Client: The target is a single-stranded DNA-binding protein from Betaproteobacteria: MSTPQEAIKLNLKPNQSVLRGRVNTIRKSEEFFYTEVTLPAPDEYSPPATVEVRSKKRIGQSGETIECLVSCGGYRGKSFVYTDKETGERFSRRPVVNSYYALED

The starting nanobody, numbered sequentially along the chain: QVQLVESGGGLVQPGGRLRLSCAASGFKGPILAAQWYRQSPGTERELVAAILISIGSADYGDSVKGRFTISRDNAKTTVYLEMNSLKPEDTATYYCSAIQLGETYWGRGTQVTVSS

A model of the two together, with the target as the first chain:
Amino acid sequence: MSTPQEAIKLNLKPNQSVLRGRVNTIRKSEEFFYTEVTLPAPDEYSPPATVEVRSKKRIGQSGETIECLVSCGGYRGKSFVYTDKETGERFSRRPVVNSYYALED
Amino acid sequence: QVQLVESGGGLVQPGGRLRLSCAASGFKGPILAAQWYRQSPGTERELVAAILISIGSADYGDSVKGRFTISRDNAKTTVYLEMNSLKPEDTATYYCSAIQLGETYWGRGTQVTVSS
Repeated sequence: MSTPQEAIKLNLKPNQSVLRGRVNTIRKSEEFFYTEVTLPAPDEYSPPATVEVRSKKRIGQSGETIECLVSCGGYRGKSFVYTDKETGERFSRRPVVNSYYALED
Repeated sequence: QVQLVESGGGLVQPGGRLRLSCAASGFKGPILAAQWYRQSPGTERELVAAILISIGSADYGDSVKGRFTISRDNAKTTVYLEMNSLKPEDTATYYCSAIQLGETYWGRGTQVTVSS
């Protein structure tokens, strides 16, 4: 039975998503792989996004188009201090680092 | 070359059980999701169960919740539907589908008949 492609409804949990894109580079650090993935541009006026996916297993190779189930996560980065050039006032900032984590069993 | 083959259908009495299998072959790389659908003559195709292959997370249609279980093997190439407490209204052709890289693939279906 052959039919035209239809829209697919995936029943994802909150903060889960599917990423589809081309693998740029992969690095391994300790127990994890970190895969840079270029996502399709959202429209003709926007550049493609580049994101990083952390996984326990290798999820692709450079130049390959992949599809990966991820959770959206993140953490607070290191604090750093900077000084306002005009007032001399010191400020402290802890940036949020966004992450995508591959969902693997 | 990509193929999904359902098996395990048949004739069963009300209250009985069956286990359907869907064997996937020819796929290059991981399958994202698999689903079971069913259709009786004169009705629309109904989603029965779905599974996210990488993690085994499952969801079910309301009419089968608690009676049916979708699962997959360790190699992630076969998807199962365990059907318990079968009712005459479960009589249908059951189809397996798989989703990979934006494409949906379908099997030929297997008949399940629950005699009333």

Consultant: All structures and binding effects here are computed predictions, not laboratory measurements.

Client: The first step is S54G in CDR2. What does Ser54 touch?

Consultant: It hydrogen-bonds to the backbones of target Leu103 and Asp105. The predicted effect is neutral, so the start remains our reference, the best design so far. Glycine loses both bonds, but new contacts elsewhere, with target Asn11 and Leu69, may compensate.

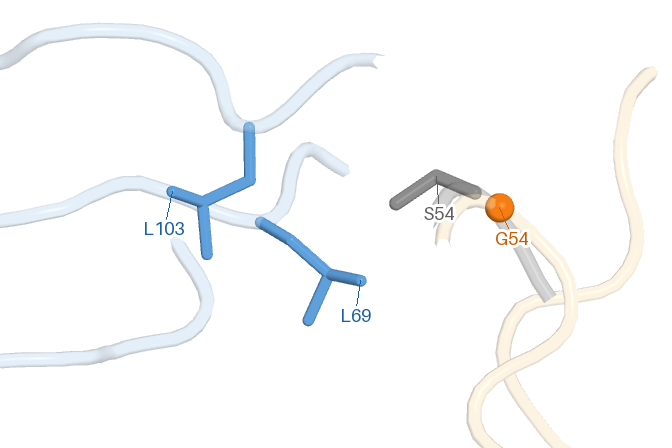
S54G near target Leu69 and Leu103, with the old side chain gray, the new one orange and the target's residues blue. In every panel, a dashed line is a polar contact in that particular model; the text goes by what most predictions agree on, which may be fewer bonds.

Client: What about L101F in CDR3?

Consultant: Leu101 lies against target Arg20, Ile66 and Glu67, with a backbone hydrogen bond to Glu67. The swap is predicted to strengthen binding and enters the reference. Phenylalanine keeps those contacts and reaches target Thr65, probably because its ring covers more surface.

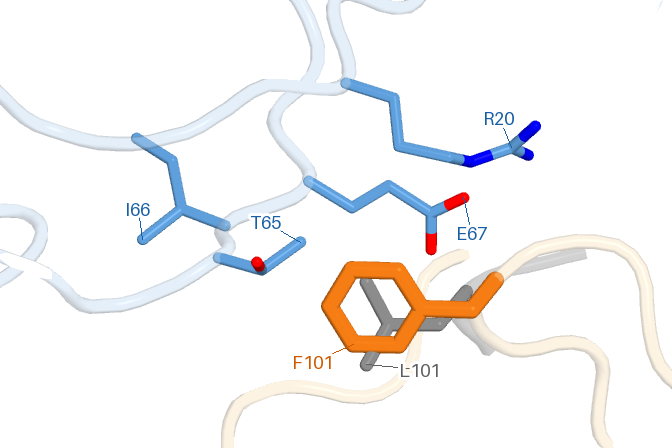
L101F with target Arg20, Thr65, Ile66 and Glu67.

Client: And G29H, A33L, S54A and I99Y together?

Consultant: In CDR1, Gly29 and Ala33 have no steady partners. Ser54 has its bonds, and CDR3's Ile99 touches target Ile8. The set ranks better and is carried forward. His29 hydrogen-bonds to target Glu64, Leu33 and Tyr99 reach target Leu10, and Ala54 keeps only the Asp105 bond. Broader coverage may explain the gain, but no single swap can take credit.

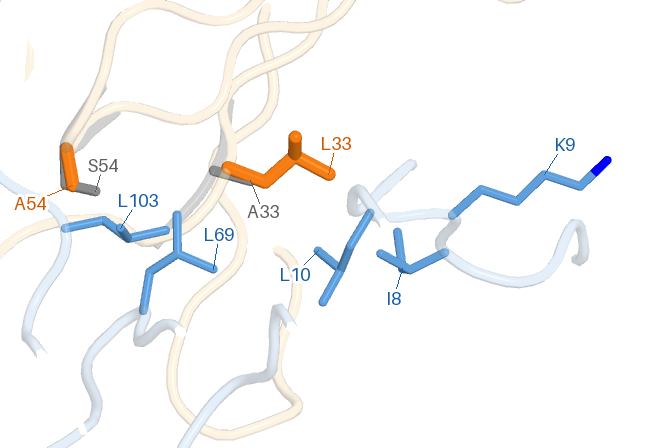
S54A and A33L with target Ile8, Lys9, Leu10, Leu69 and Leu103.

Client: How does I55K fare?

Consultant: Ile55, in CDR2, nestles against target Leu69, Leu103 and Glu104. The swap is predicted to destabilize the complex greatly. Lysine only grazes target Glu104 and Asp105, so it apparently sacrifices hydrophobic packing without earning a salt bridge.

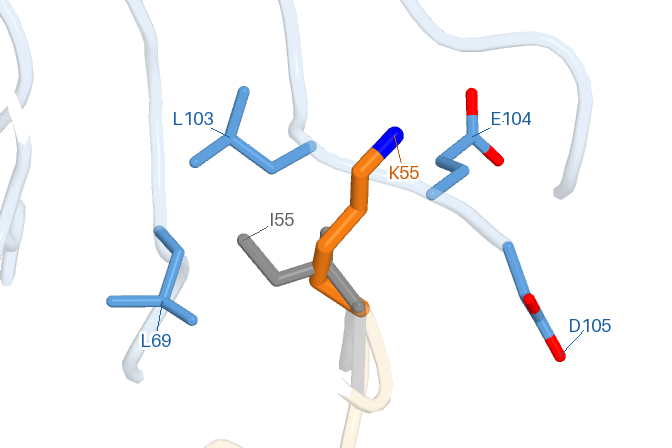
I55K with target Leu69, Leu103, Glu104 and Asp105.

Client: Suppose we combine G56P, D59S, Y99Q and F101M.

Consultant: In CDR2, Gly56 brushes target Asp105 and Asp59 hydrogen-bonds to target Asn11. Tyr99 covers target Ile8 and Leu10, and Phe101 the patch around Glu67. This ranks worse. The binder shifts: Pro56 has no steady partner, Ser59 bonds to Asn11, Gln99 meets target Pro4, and Met101 keeps the ring's contacts. Ala54 loses its bond, which may contribute, but the cause isn't isolated.

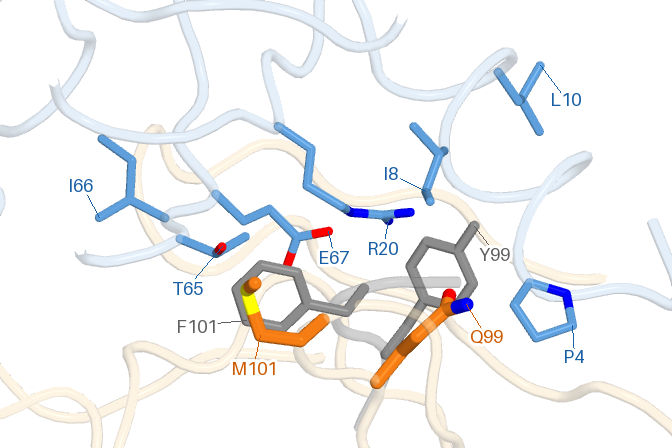
F101M and Y99Q with target Pro4, Ile8, Leu10, Arg20, Thr65, Ile66 and Glu67.

Client: What if Y99S is the only swap?

Consultant: That removes the ring lying on target Ile8 and Leu10. The ranking is about the same, and the reference stays. Serine hardly reaches target Pro4, but the binder resettles, bringing Leu32 onto target Ile8 and Leu69, and Leu33 onto Pro4, perhaps offsetting the loss.

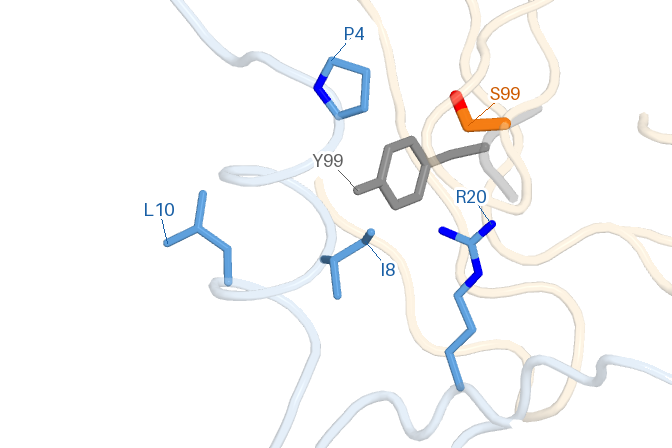
Y99S with target Pro4, Ile8, Leu10 and Arg20.

Client: And L32I, L33P, D59S and Y99S at once?

Consultant: CDR1's Leu32 touches target Leu10, Val18 and Glu67. Leu33 and Tyr99 also meet Leu10, and Asp59 bonds to target Asn11. The combination is computed to be highly unfavorable, and no reliable binding arrangement emerges. Proline might distort CDR1, but the swaps can't be judged separately.

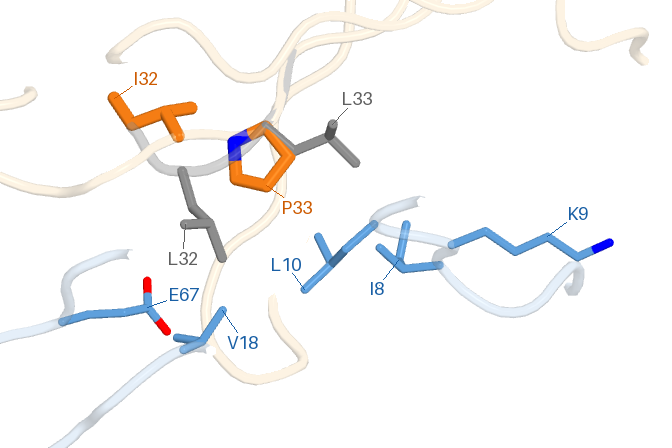
L32I and L33P, overlaid on the reference pose, with target Ile8, Lys9, Leu10, Val18 and Glu67.

Client: What does I55Y do?

Consultant: It replaces the isoleucine against target Leu69, Leu103 and Glu104. The predicted effect is strongly negative. Tyrosine keeps only Leu103. Taken with lysine, this suggests the spot suits a compact hydrophobic side chain.

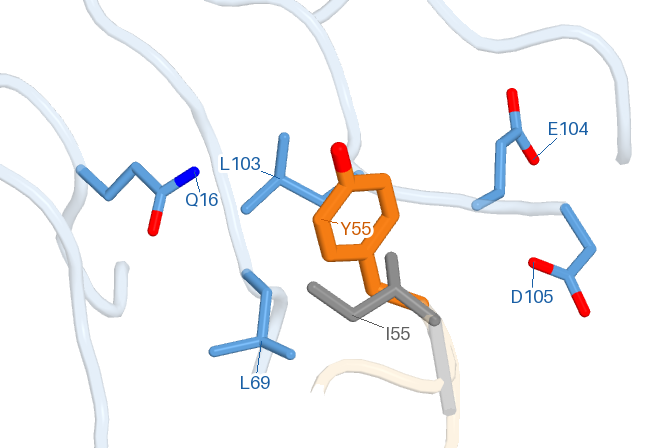
I55Y with target Gln16, Leu69, Leu103, Glu104 and Asp105.

Client: How about S57N in CDR2?

Consultant: Ser57 has no steady target contact. The swap is predicted to stabilize the complex, and the reference adopts it. Asparagine hydrogen-bonds to the backbone of target Asn11, plausibly thanks to its longer reach. The binder also shifts: Leu32 and Leu33 leave target Leu10, the former for Ile8 and Leu69, the latter for Pro4.

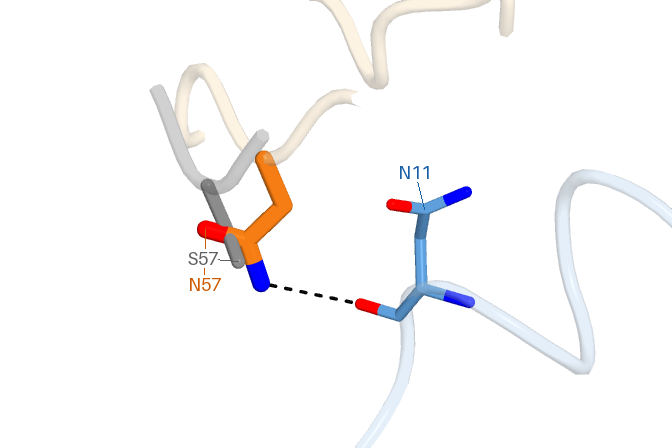
S57N beside target Asn11.

Client: What happens with Y99M?

Consultant: Tyr99 now rests on target Pro4 and Ile8 and hydrogen-bonds to target Gln5. Methionine ranks far worse. It keeps the packing but loses that bond, while the bonds from binder Tyr37 to target Ser2 and from Ala54 to target Asp105 also disappear. Since serine is tolerated before S57N, tyrosine's value may depend on the shifted pose.

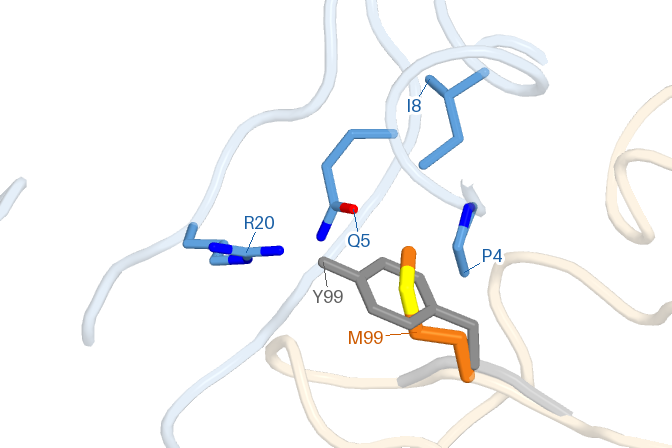
Y99M with target Pro4, Gln5, Ile8 and Arg20.

Client: And L32M?

Consultant: Leu32 sits among target Ile8, Val18, Glu67 and Leu69. Predicted binding is essentially unchanged, so leucine stays. Methionine trades Ile8 for target Cys68 and, being similarly hydrophobic, probably fills the space about as well.

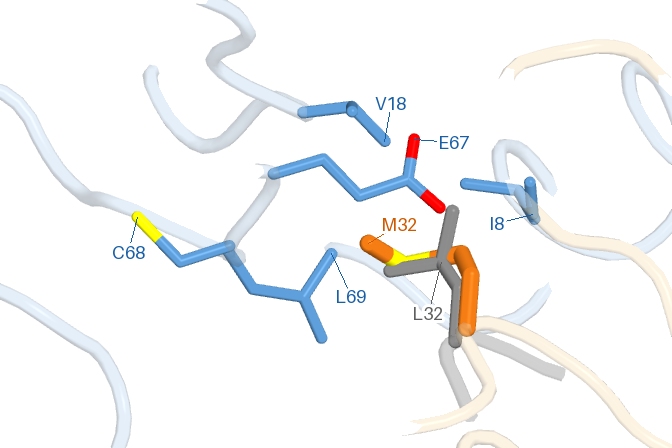
L32M with target Ile8, Val18, Glu67, Cys68 and Leu69.

Client: Where does L52T lead?

Consultant: Leu52, in CDR2, spans target Ile8, Asn11, Leu12 and Leu69. The swap is predicted to weaken binding sharply. Threonine retains only Leu69, and the binder's Leu32 and Leu33 slide back to target Leu10. It seems too short and polar to bridge this patch.

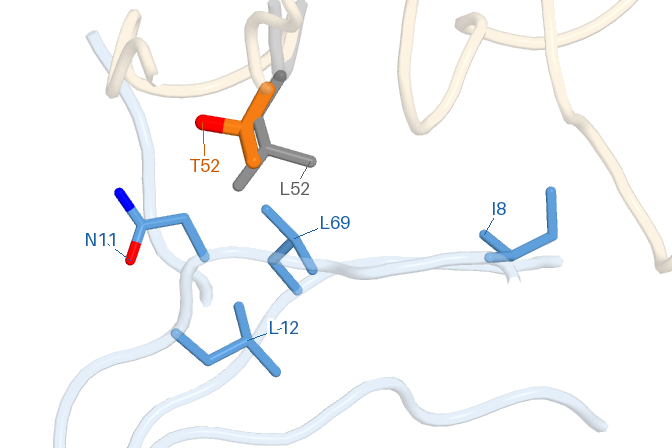
L52T with target Ile8, Asn11, Leu12 and Leu69.

Client: Consider Q35F, N57H, D59L and G102V together.

Consultant: Asn57 bonds to target Asn11. The others only skim the target: Gln35 near Thr3, Pro4 and Ala7, Asp59 near Leu10 and Asn11, and Gly102 near Arg20 and Glu67. The set ranks much worse. Phe35 gains packing on target Pro4 and Ala7, Leu59 on Ala7, Leu10 and Asn11, and Val102 on Arg20. However, His57 lacks the hydrogen bond and Leu52 leaves target Ile8. Those losses may outweigh the gains, though no swap is isolated.

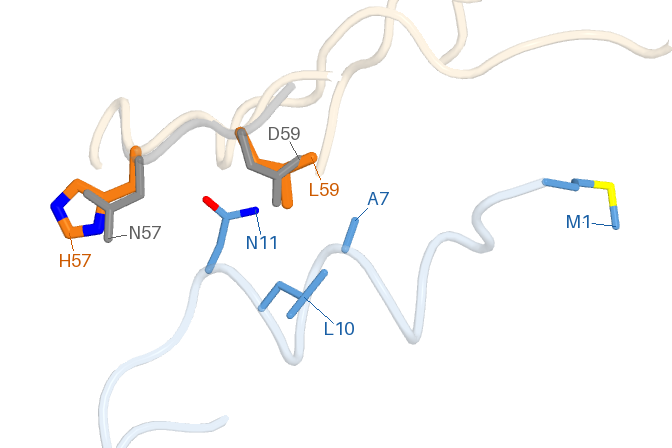
D59L and N57H with target Met1, Ala7, Leu10 and Asn11.

Client: What does L32N bring?

Consultant: It changes the leucine among target Ile8, Val18, Glu67 and Leu69. The result is computed to be very unfavorable. Asparagine bonds to Glu67's backbone and keeps Leu69, but loses Ile8 and Val18, while Ile55 slips off Leu69. The hydrogen bond apparently can't replace hydrophobic packing.

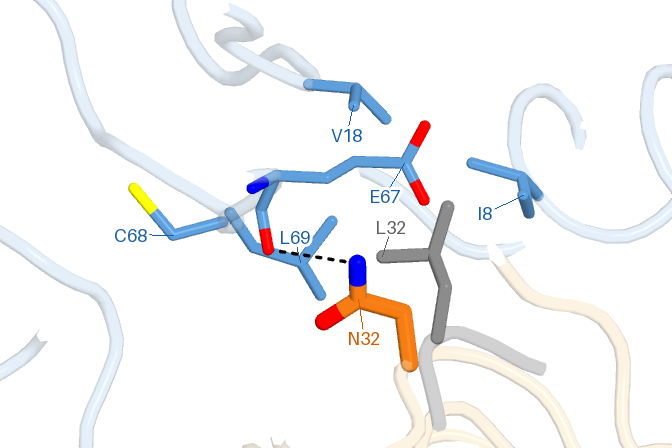
L32N with target Ile8, Val18, Glu67, Cys68 and Leu69.

Client: And L32D?

Consultant: The same leucine contacts are at stake. The predicted effect is severely negative, with no dependable placement on the target. Burying a negative charge in a hydrophobic patch beside target Glu67 is probably costly.

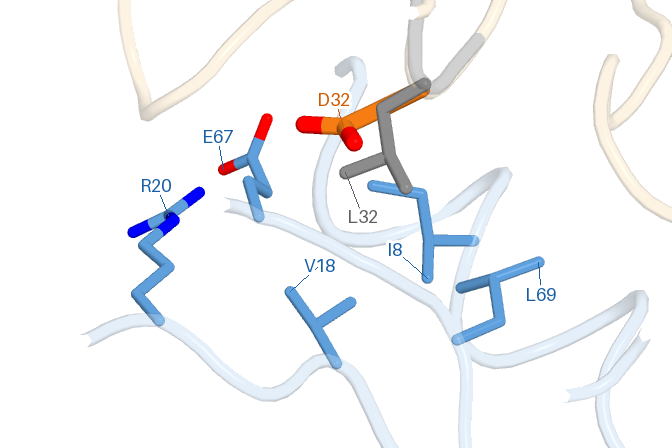
L32D, overlaid on the reference pose, with target Ile8, Val18, Arg20, Glu67 and Leu69.

Client: What of N57T, D59S, Y99G and F101L combined?

Consultant: On the target, Asn57 bonds to Asn11, Asp59 skims Leu10 and Asn11, Tyr99 holds Pro4, Gln5 and Ile8, and Phe101 covers Thr65 through Glu67. This ranks far worse and yields no trustworthy pose. Removing several anchors together is a plausible cause.

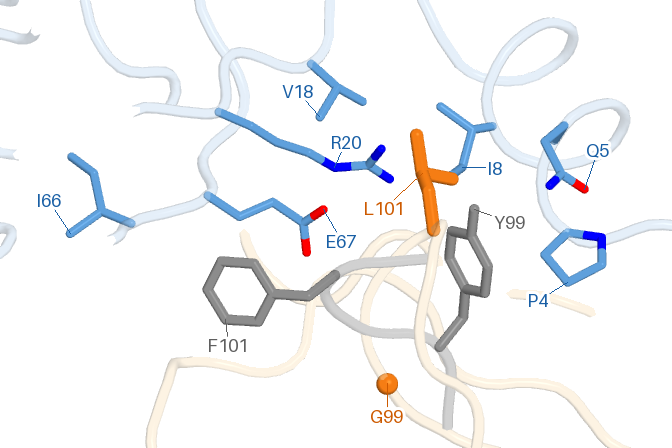
F101L and Y99G, overlaid on the reference pose, with target Pro4, Gln5, Ile8, Val18, Arg20, Ile66 and Glu67.

Client: Which design is best overall?

Consultant: The one carrying G29H, A33L, S54A, S57N, I99Y and L101F. It ranks far better than the start, with a confidently predicted interface: QVQLVESGGGLVQPGGRLRLSCAASGFKHPILLAQWYRQSPGTERELVAAILIAIGNADYGDSVKGRFTISRDNAKTTVYLEMNSLKPEDTATYYCSAYQFGETYWGRGTQVTVSS

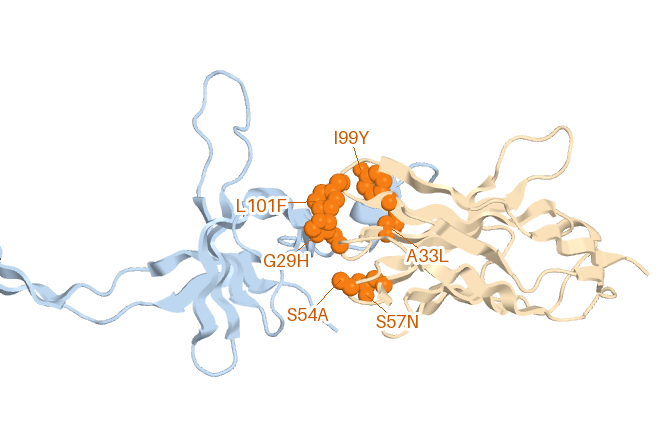
The final complex, target pale blue and binder pale orange, with side chains that differ from the start as orange spheres.

Client: So what does this target want?

Consultant: The predictions favor hydrophobic packing on target Ile8, Leu12, Val18, Leu69 and Leu103, supplied by leucine or methionine at binder position 32, leucine at 52 and isoleucine at 55. Around that core, they favor Phe101 along the target's Thr65–Glu67 strand, Asn57 bonding to target Asn11's backbone and, in this pose, Tyr99 against the helix bearing target Pro4, Gln5 and Ile8. His29 and Leu33 add contacts, though their individual worth is untested, and position 54 tolerates losing its hydroxyl.

They disfavor asparagine or aspartate at 32, shortening 52 to threonine, lysine or tyrosine at 55, and methionine at 99. Extra contacts at the rim offer no predicted guarantee when existing anchors are lost.